Designing a nanobody against a PadR regulator

The target is a PadR family transcriptional regulator from Sphingobacteriaceae, possibly one domain of it: MEELLKNWQVQINKGFYPYIILKSLISRKQYGYSLIVSINDQMGLNVSEGTIYPILIRLNEIGLINSEWVERKSGIPRKYYELSENGMKTIEHMEFLIEGYVKQMKQIS

The starting binder is a 114-residue nanobody: QVQLQESGGGLVQAGGSLRLSCAASGSTSGILAMGWYRQAPGKQREFVAISDITDSYNAGSVKGRFTISRDNAKNTVYLQMNSLEPEDTAVYYCNVQIMGPDYWGQGTQVTVSA

In silico complex, binder last:
């Protein structure tokens, strides 16, 4: 029972990471480390770079986020990610789908 | 624990070319980016180039002359240096960016003679 719910939650999170990443970029652009920390803090998760970076690469490839190298005076350049116009539109569509799904599932008898 | 092995430095005449390489080993699964810095005598260490799995970025001072490339399967980064000038003389350091502390190589000397 506890093991079933834990495994189920893992599968749910897997499907939501693209949405969570896009949502986390609404307020400001972020570099990879700060994004992972922000997701873990807000969601109470412990996701790794190995989970998040492949998704970032895919979202960039399909044009939902953009990336840019930014030079730092005293450090290594950091790659920043920001939401594209298509990314913002996609968040809205994802939210519509999520709300619809919950409503439909509650009607199952 | 990332270990870095740099190679390819040496003495070259002005106008010549060199190719530096840096191979990362050990706990490499968390590597986000690999790059090159240099430090000339009496100067501060300066950024040269960086690459991640998807793209790269060069400092303006070497734009058009230096090209960074990466072999992701080998966790190896290369710096192709063309049209070398005496002011490119420096120790070139490999740097590996992970989530947390960076790792630095020991450096490889590049000397460009007039």
């Amino acid at each position: 029972m506890e093991e079933l719910l834990k495994n189920w939650q893992v599968q749910i999170n897997k499907g939501f990471y693209p949405y969570i990443i896009l949502k986390s970029l609404i307020s400001r652009k972020q570099y990879g480390y700060s994004l992972i920390v922000s997701i873990n803090d807000q969601m109470g998760l412990n996701v790794s770079e190995g989970t998040i970076y492949p998704i970032l690469i895919r979202l960039n490839e399909i044009g939902l986020i953009n990336s840019e190298w930014v030079e730092r005076k005293s450090g290594i350049p950091r790659k920043y990610y920001e939401l594209s116009e298509n990314g913002m539109k996609t968040i809205e569509h994802m939210e519509f789908l999520i709300e619809g799904y919950v409503k439909q599932m509650k009607q199952i008898s | 624990q990332v270990q870095l092995q740099e190679s390819g430095g040496g003495l070259v005449q002005a106008g010549g070319s060199l190719r530096l390489s840096c191979a990362a080993s050990g706990s490499t699964s968390g590597i986000l980016a690999m790059g090159w810095y240099r430090q000339a005598p009496g100067k501060q260490r300066e950024f040269v180039a960086i690459s991640d799995i998807t793209d790269s970025y060069n400092a303006g001072s070497v734009k058009g002359r230096f090209t960074i490339s990466r072999d992701n399967a080998k966790n190896t980064v290369y710096l192709q240096m063309n049209s070398l000038e005496p002011e490119d003389t420096a120790v070139y350091y490999c740097n590996v960016q992970i989530m947390g502390p960076d790792y630095w190589g020991q450096g490889t000397q590049v000397t460009v003679s007039a």

The target's site spans helices bearing Tyr33, Glu49, Tyr53 and Ile57, strands bearing Trp69, Arg78 and Lys79, and a loop bearing Ile76 and Pro77. Numbering is sequential along each chain, without an antibody scheme.

All structures and binding effects here are computed predictions, not laboratory measurements. Each trial edits the best binder so far, called the parent, and only improvements are carried forward.

Q: Binder Leu32 in CDR1 rests against target Glu49 and Tyr53, and binder Ile50 in CDR2 against target Trp69. Is L32V+I50W a worse binder than the parent?

A: Yes, it is predicted to bind far worse. No reliable pose emerges, perhaps because tryptophan is too bulky beside Trp69.

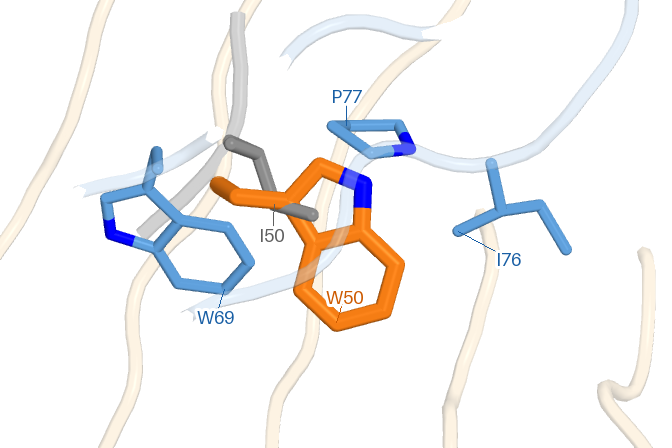
I50W near target Trp69, Ile76 and Pro77, with the old side chain gray, the new one orange and target residues blue. These views use one predicted model apiece and draw its polar contacts as dashes; a bond that most other predictions lack is treated as absent in the text.

Q: Binder Tyr57 contacts target Trp69 and hydrogen-bonds to Glu71, while binder Gln97 in CDR3 hydrogen-bonds to the target's Pro77 backbone. How does Y57R+Q97M rate?

A: Very harmful, the prediction suggests. The binder's placement becomes uncertain, possibly because both hydrogen-bonding groups are replaced at once.

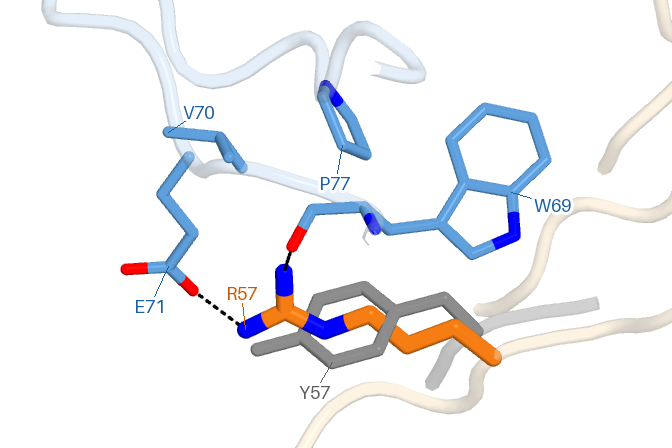
Y57R beside target Trp69, Glu71 and Pro77.

Q: Binder Leu32 meets target Glu49 and Tyr53; binder Asp55 hydrogen-bonds to target Trp69 and forms a salt bridge with Lys79. Is binding preserved, improved or reduced by L32I+D55W?

A: Predicted binding is greatly reduced, with no dependable pose. Tryptophan cannot supply aspartate's negative charge, a plausible cause.

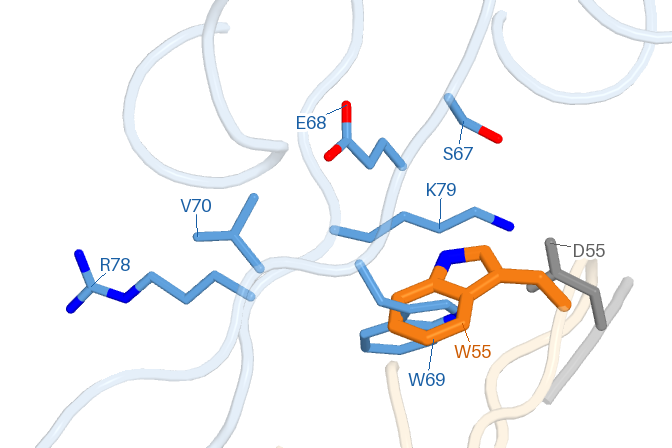
D55W, laid onto the parent's pose, near target Trp69 and Lys79.

Q: Binder Ser56 only grazes target Trp69, while binder Leu32 lies against target Glu49 and Tyr53. How would binding shift with L32F+S56F?

A: It is predicted to stay about level, so the parent stands. Each phenylalanine keeps its predecessor's contacts, and binder Trp104 gains one with target Ile76. The rings appear merely tolerated.

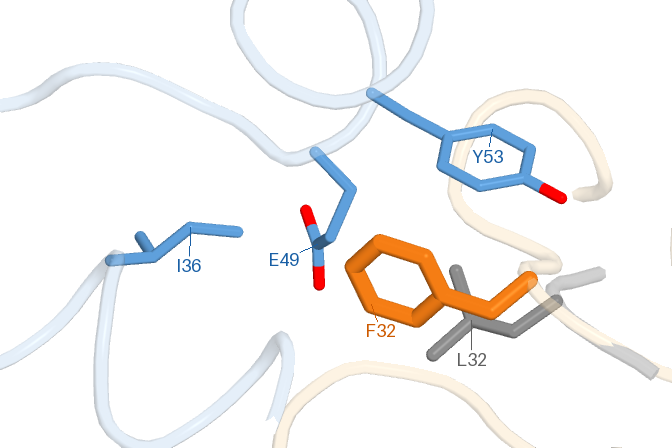
L32F beside target Ile36, Glu49 and Tyr53.

Q: Binder Ile50 leans on target Trp69, which binder Ser56 skims. Is binding up, down or flat with I50Y+S56E?

A: Sharply down in the model, which finds no convincing pose. A second aromatic faring badly at position 50 hints at limited room, though the glutamate may contribute.

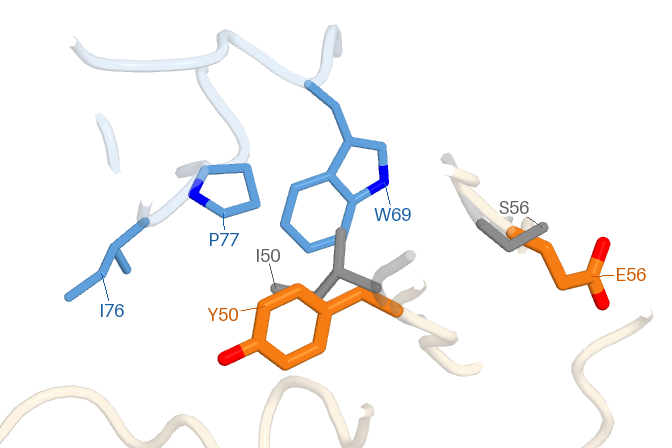
I50Y+S56E near target Trp69, Ile76 and Pro77.

Q: Binder Ala33 brushes target Trp69, and binder Ile50 sits against it. Does A33L+I50W bind worse than the parent?

A: Yes, far worse by prediction. The binder cannot be placed reliably, and enlarging two neighbors of the same ring may overcrowd it.

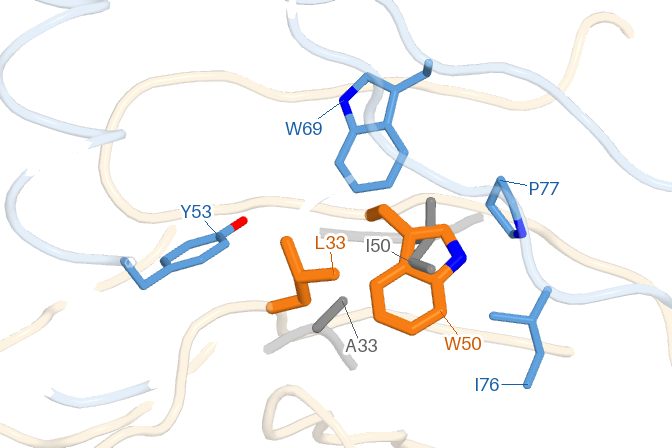
A33L+I50W near target Tyr53, Trp69 and Pro77.

Q: Binder Ile53 contacts target Ile57, and binder Ala33 just reaches target Trp69. How does A33D+I53L rate?

A: Beneficial, by prediction, and it becomes the parent. Asp33 still only grazes Trp69, Leu53 has no steady partner, and binder Asp102 loses target Ile76. These contacts do not explain the gain.

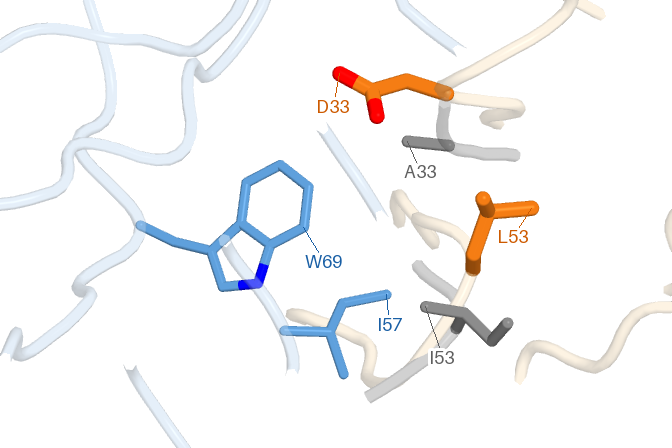
A33D+I53L beside target Ile57 and Trp69.

Q: Binder Ser51 skims target Trp69; binder Tyr57 lies against that ring and hydrogen-bonds to target Glu71. Is binding preserved, improved or reduced by S51T+Y57E?

A: Greatly reduced, as modelled, leaving the pose uncertain. Glutamate offers less nonpolar surface than tyrosine and may repel Glu71.

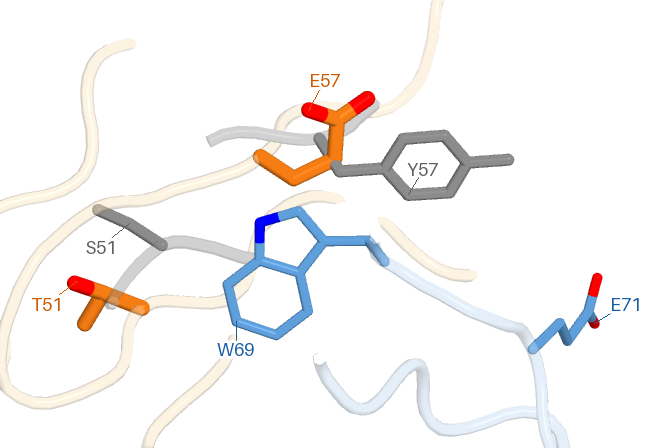
S51T+Y57E beside target Trp69 and Glu71.

Q: Binder Ile50 now contacts target Trp69 and Pro77, with binder Ser56 at the fringe of Trp69. How would binding shift with I50V+S56L?

A: It is predicted to weaken, and no trustworthy pose results. Valine, one carbon smaller, may underfill the space, although its effect cannot be separated from the leucine's.

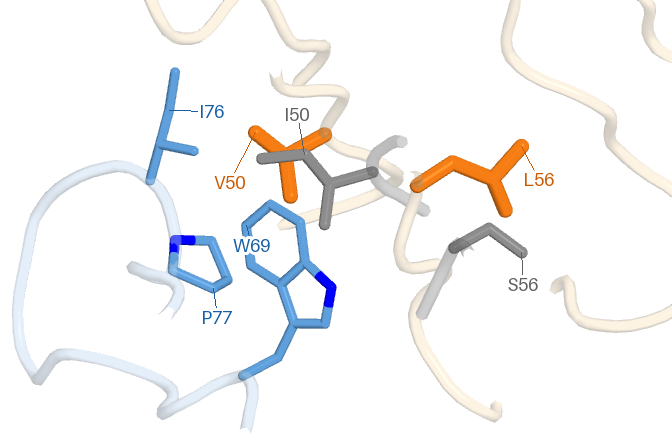
I50V+S56L near target Trp69, Ile76 and Pro77.

Q: Binder Asp55 bonds with target Trp69 and Lys79, and binder Ala59 brushes target Glu71. Is binding up, down or flat with D55Q+A59R?

A: Far down, by prediction, without a settled pose. Glutamine can hydrogen-bond but cannot form the salt bridge, suggesting that the charge matters.

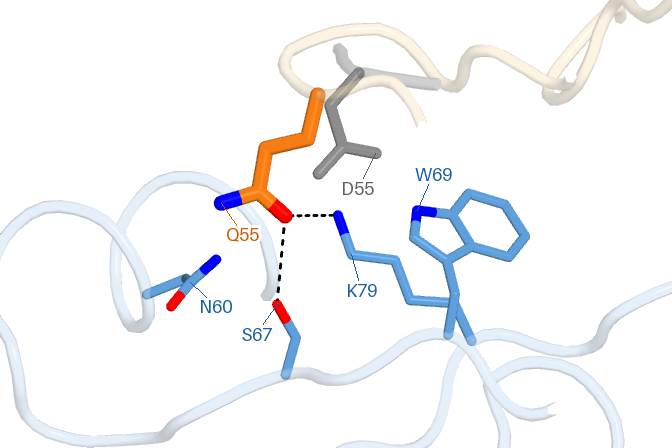
D55Q near target Ser67, Trp69 and Lys79.

Q: Binder Leu32 contacts target Glu49 and Tyr53, while binder Ile98 has no consistent target partner. Is L32I+I98R a worse binder?

A: No, it is predicted to bind better, and both edits are kept. Ile32 retains the same partners and Arg98 finds none, so the contacts leave the gain unexplained. Tolerance of Ile32 here points to D55W as the likelier problem in their earlier pairing.

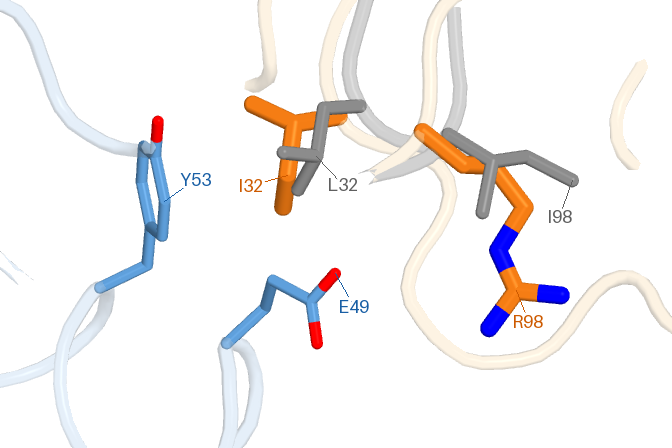
L32I+I98R with target Glu49 and Tyr53.

Q: Binder Asp33 grazes target Trp69, and binder Asp55 bonds with target Trp69 and Lys79. Is binding preserved, improved or reduced by D33S+D55E?

A: Computed binding is greatly reduced, with no reliable placement. Glutamate keeps the charge, so its extra length may spoil the geometry, or losing Asp33 may hurt.

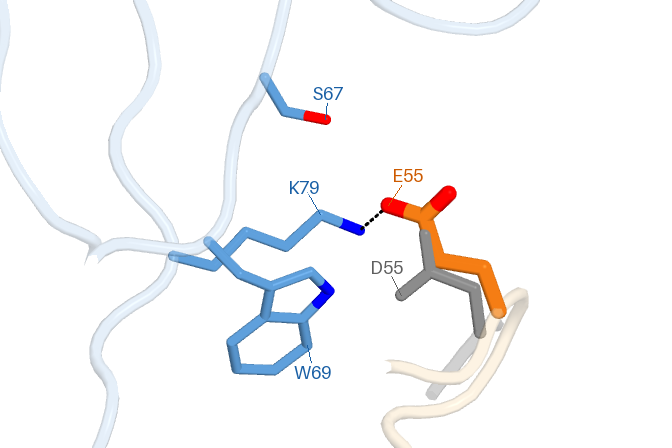
D55E beside target Ser67, Trp69 and Lys79.

Q: Binder Gly30 just reaches target Glu49; binder Asp52 rests on target Trp69 and forms a salt bridge with Lys79. How would binding shift with G30H+D52E?

A: It is predicted to weaken greatly. The pose moves, with His30 hydrogen-bonding to target Glu49, and Glu52 to target Tyr53 and Tyr81. However, target Lys79 loses that salt bridge and its hydrogen bond from binder Thr54, which may outweigh the new bonds.

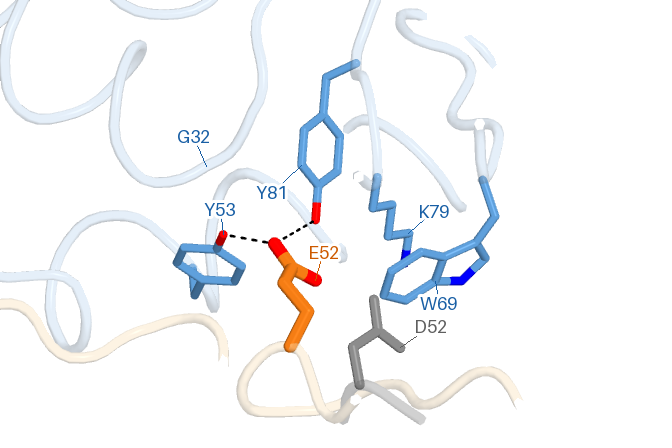
D52E among target Tyr53, Trp69, Lys79 and Tyr81.

Q: Binder Asp33 skims target Trp69, and binder Gln97 now only brushes target Ile76 and Arg78. Is binding up, down or flat with D33M+Q97D?

A: Down, in the model. Met33 meets target Tyr53 and Trp69, and Asp97 meets Ile76. Yet binder Thr54 loses target Ile57 and Lys79, and binder Asp52 sits less snugly against that lysine, suggesting a disturbed CDR2.

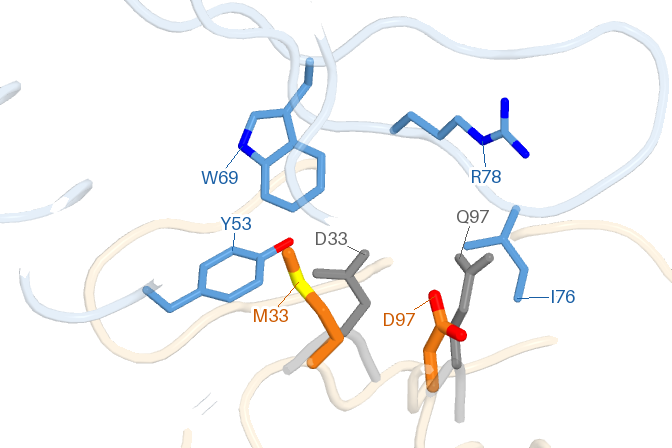
D33M+Q97D near target Tyr53, Trp69, Ile76 and Arg78.

Q: Binder Leu53 now contacts target Ile57, and binder Tyr57 still engages target Trp69 and Glu71. Does L53W+Y57R bind worse?

A: Yes, it is expected to bind far worse, and no clear pose forms. Both trials with Arg57 fare badly, so a charge may not suit this spot despite the nearby glutamate.

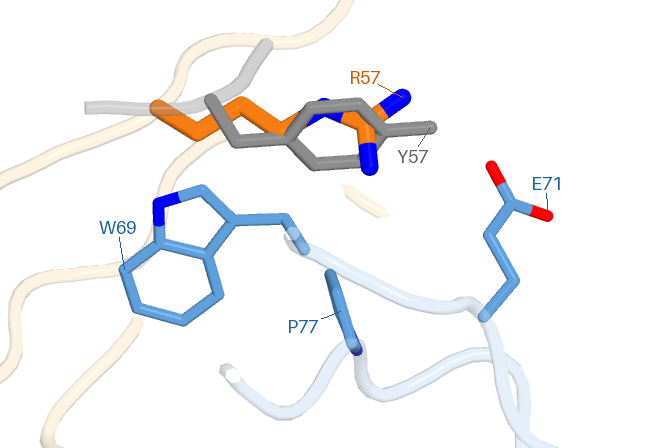
Y57R near target Trp69, Glu71 and Pro77.

Q: Binder Gln97 grazes target Ile76 and Arg78, while binder Met99 lies against target Tyr33, Ile36 and Glu49. How does Q97E+M99R rate?

A: Beneficial, as computed, and it becomes the parent. Glu97 settles against target Arg78, while Arg99 forms a salt bridge with target Glu49 and a backbone hydrogen bond to Tyr33. Binder Asp33 also closes on target Trp69. Pairing opposite charges probably helps, though neither edit is tested alone.

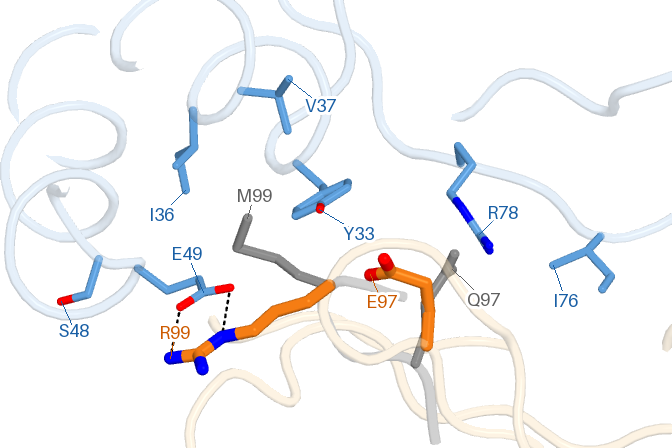
Q97E+M99R among target Tyr33, Glu49 and Arg78.

Q: Binder Thr54 contacts target Ile57 and hydrogen-bonds to Lys79; binder Tyr57 contacts target Trp69 and Pro77 and hydrogen-bonds to Glu71. Is binding preserved, improved or reduced by T54A+Y57L?

A: Predicted binding is improved, and both edits stay. The two hydrogen bonds go, but Ala54 keeps Ile57, and Leu57 keeps Trp69 and Pro77. Binder Gly30 and Leu53 gain target Glu49, and binder Ile32 gains target Tyr33, while some contacts lapse, including binder Arg99's backbone bond. Nonpolar fit may matter more here than the lost bonds.

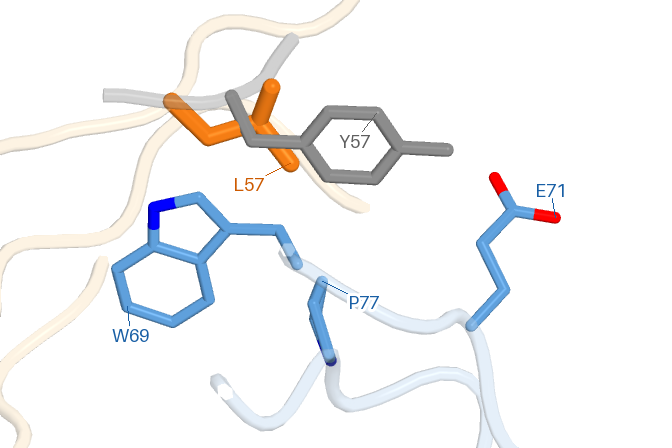
Y57L beside target Trp69, Glu71 and Pro77.

Q: Binder Asp33 skims target Trp69 and Pro77, and binder Leu53 now rests on target Glu49 and Tyr53. How would binding shift with D33V+L53K?

A: It is predicted to weaken greatly. Val33 only grazes Trp69, and Lys53 only target Ile57. Binder Arg99 regains its backbone bond, but binder Gly30, Ile32 and Trp104 each lose a contact. Lysine may be a poor substitute for leucine's packing against the helix.

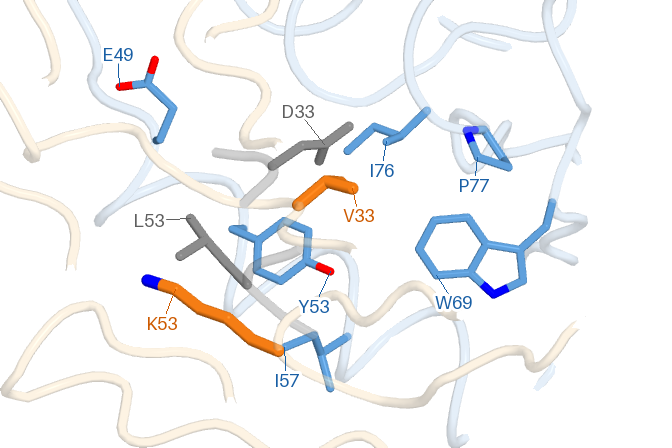
D33V+L53K near target Glu49, Tyr53, Ile57 and Trp69.

Q: Binder Gly30 makes a backbone hydrogen bond to target Glu49, and binder Gly100 brushes target Tyr33 and Arg78. Is binding up, down or flat with G30V+G100P?

A: Steeply down, by prediction. The pose shifts, neither new residue holds a target contact, and binder Ile32 and Leu53 lose Glu49. One or both loops may need glycine's backbone freedom.

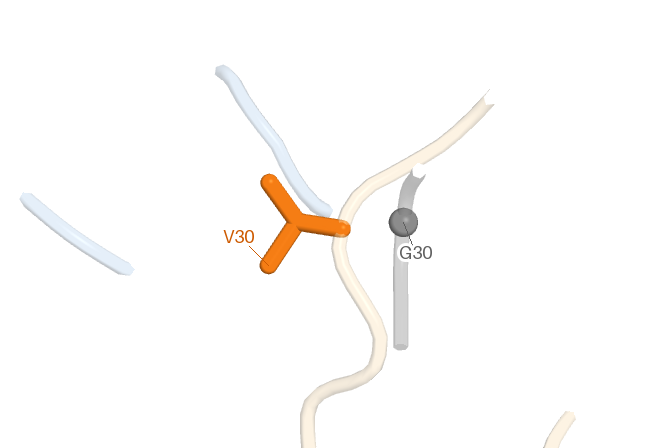
G30V, with the parent laid onto the new pose and no target residue close enough to draw.

The best design carries L32I+A33D+I53L+T54A+Y57L+Q97E+I98R+M99R. It has a confidently modelled interface and is predicted to bind far better than the start: QVQLQESGGGLVQAGGSLRLSCAASGSTSGIIDMGWYRQAPGKQREFVAISDLADSLNAGSVKGRFTISRDNAKNTVYLQMNSLEPEDTAVYYCNVERRGPDYWGQGTQVTVSA

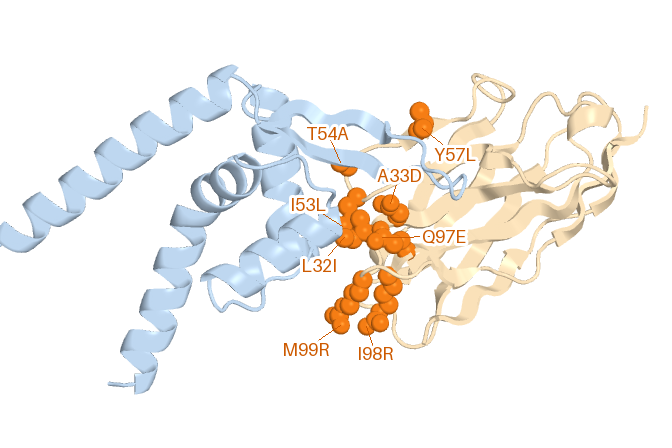
The final complex, with the target pale blue, the binder pale orange and changed side chains as orange spheres.

For this target, the predictions favor aliphatic side chains, binder Ile50 and Leu57, against target Trp69 and Pro77, with short acids, binder Asp52 and Asp55, paired with target Lys79. They favor nonpolar binder Ile32, Leu53 and Ala54 against the helices. In CDR3 they favor Glu97, which ends in a salt bridge with target Arg78, together with Arg99 against target Tyr33, although its bridge to Glu49 is absent from the final model. Binder Tyr37, Phe47, Asp102 and Trp104 cover the target's Ile76 and Pro77 loop.

The predictions disfavor resizing binder Ile50, lengthening either CDR2 aspartate, neutralizing Asp55, placing charge at 53 or 57, and replacing Asp33 or the glycines at 30 and 100. Since every trial pairs two edits, these preferences for single positions remain inferences.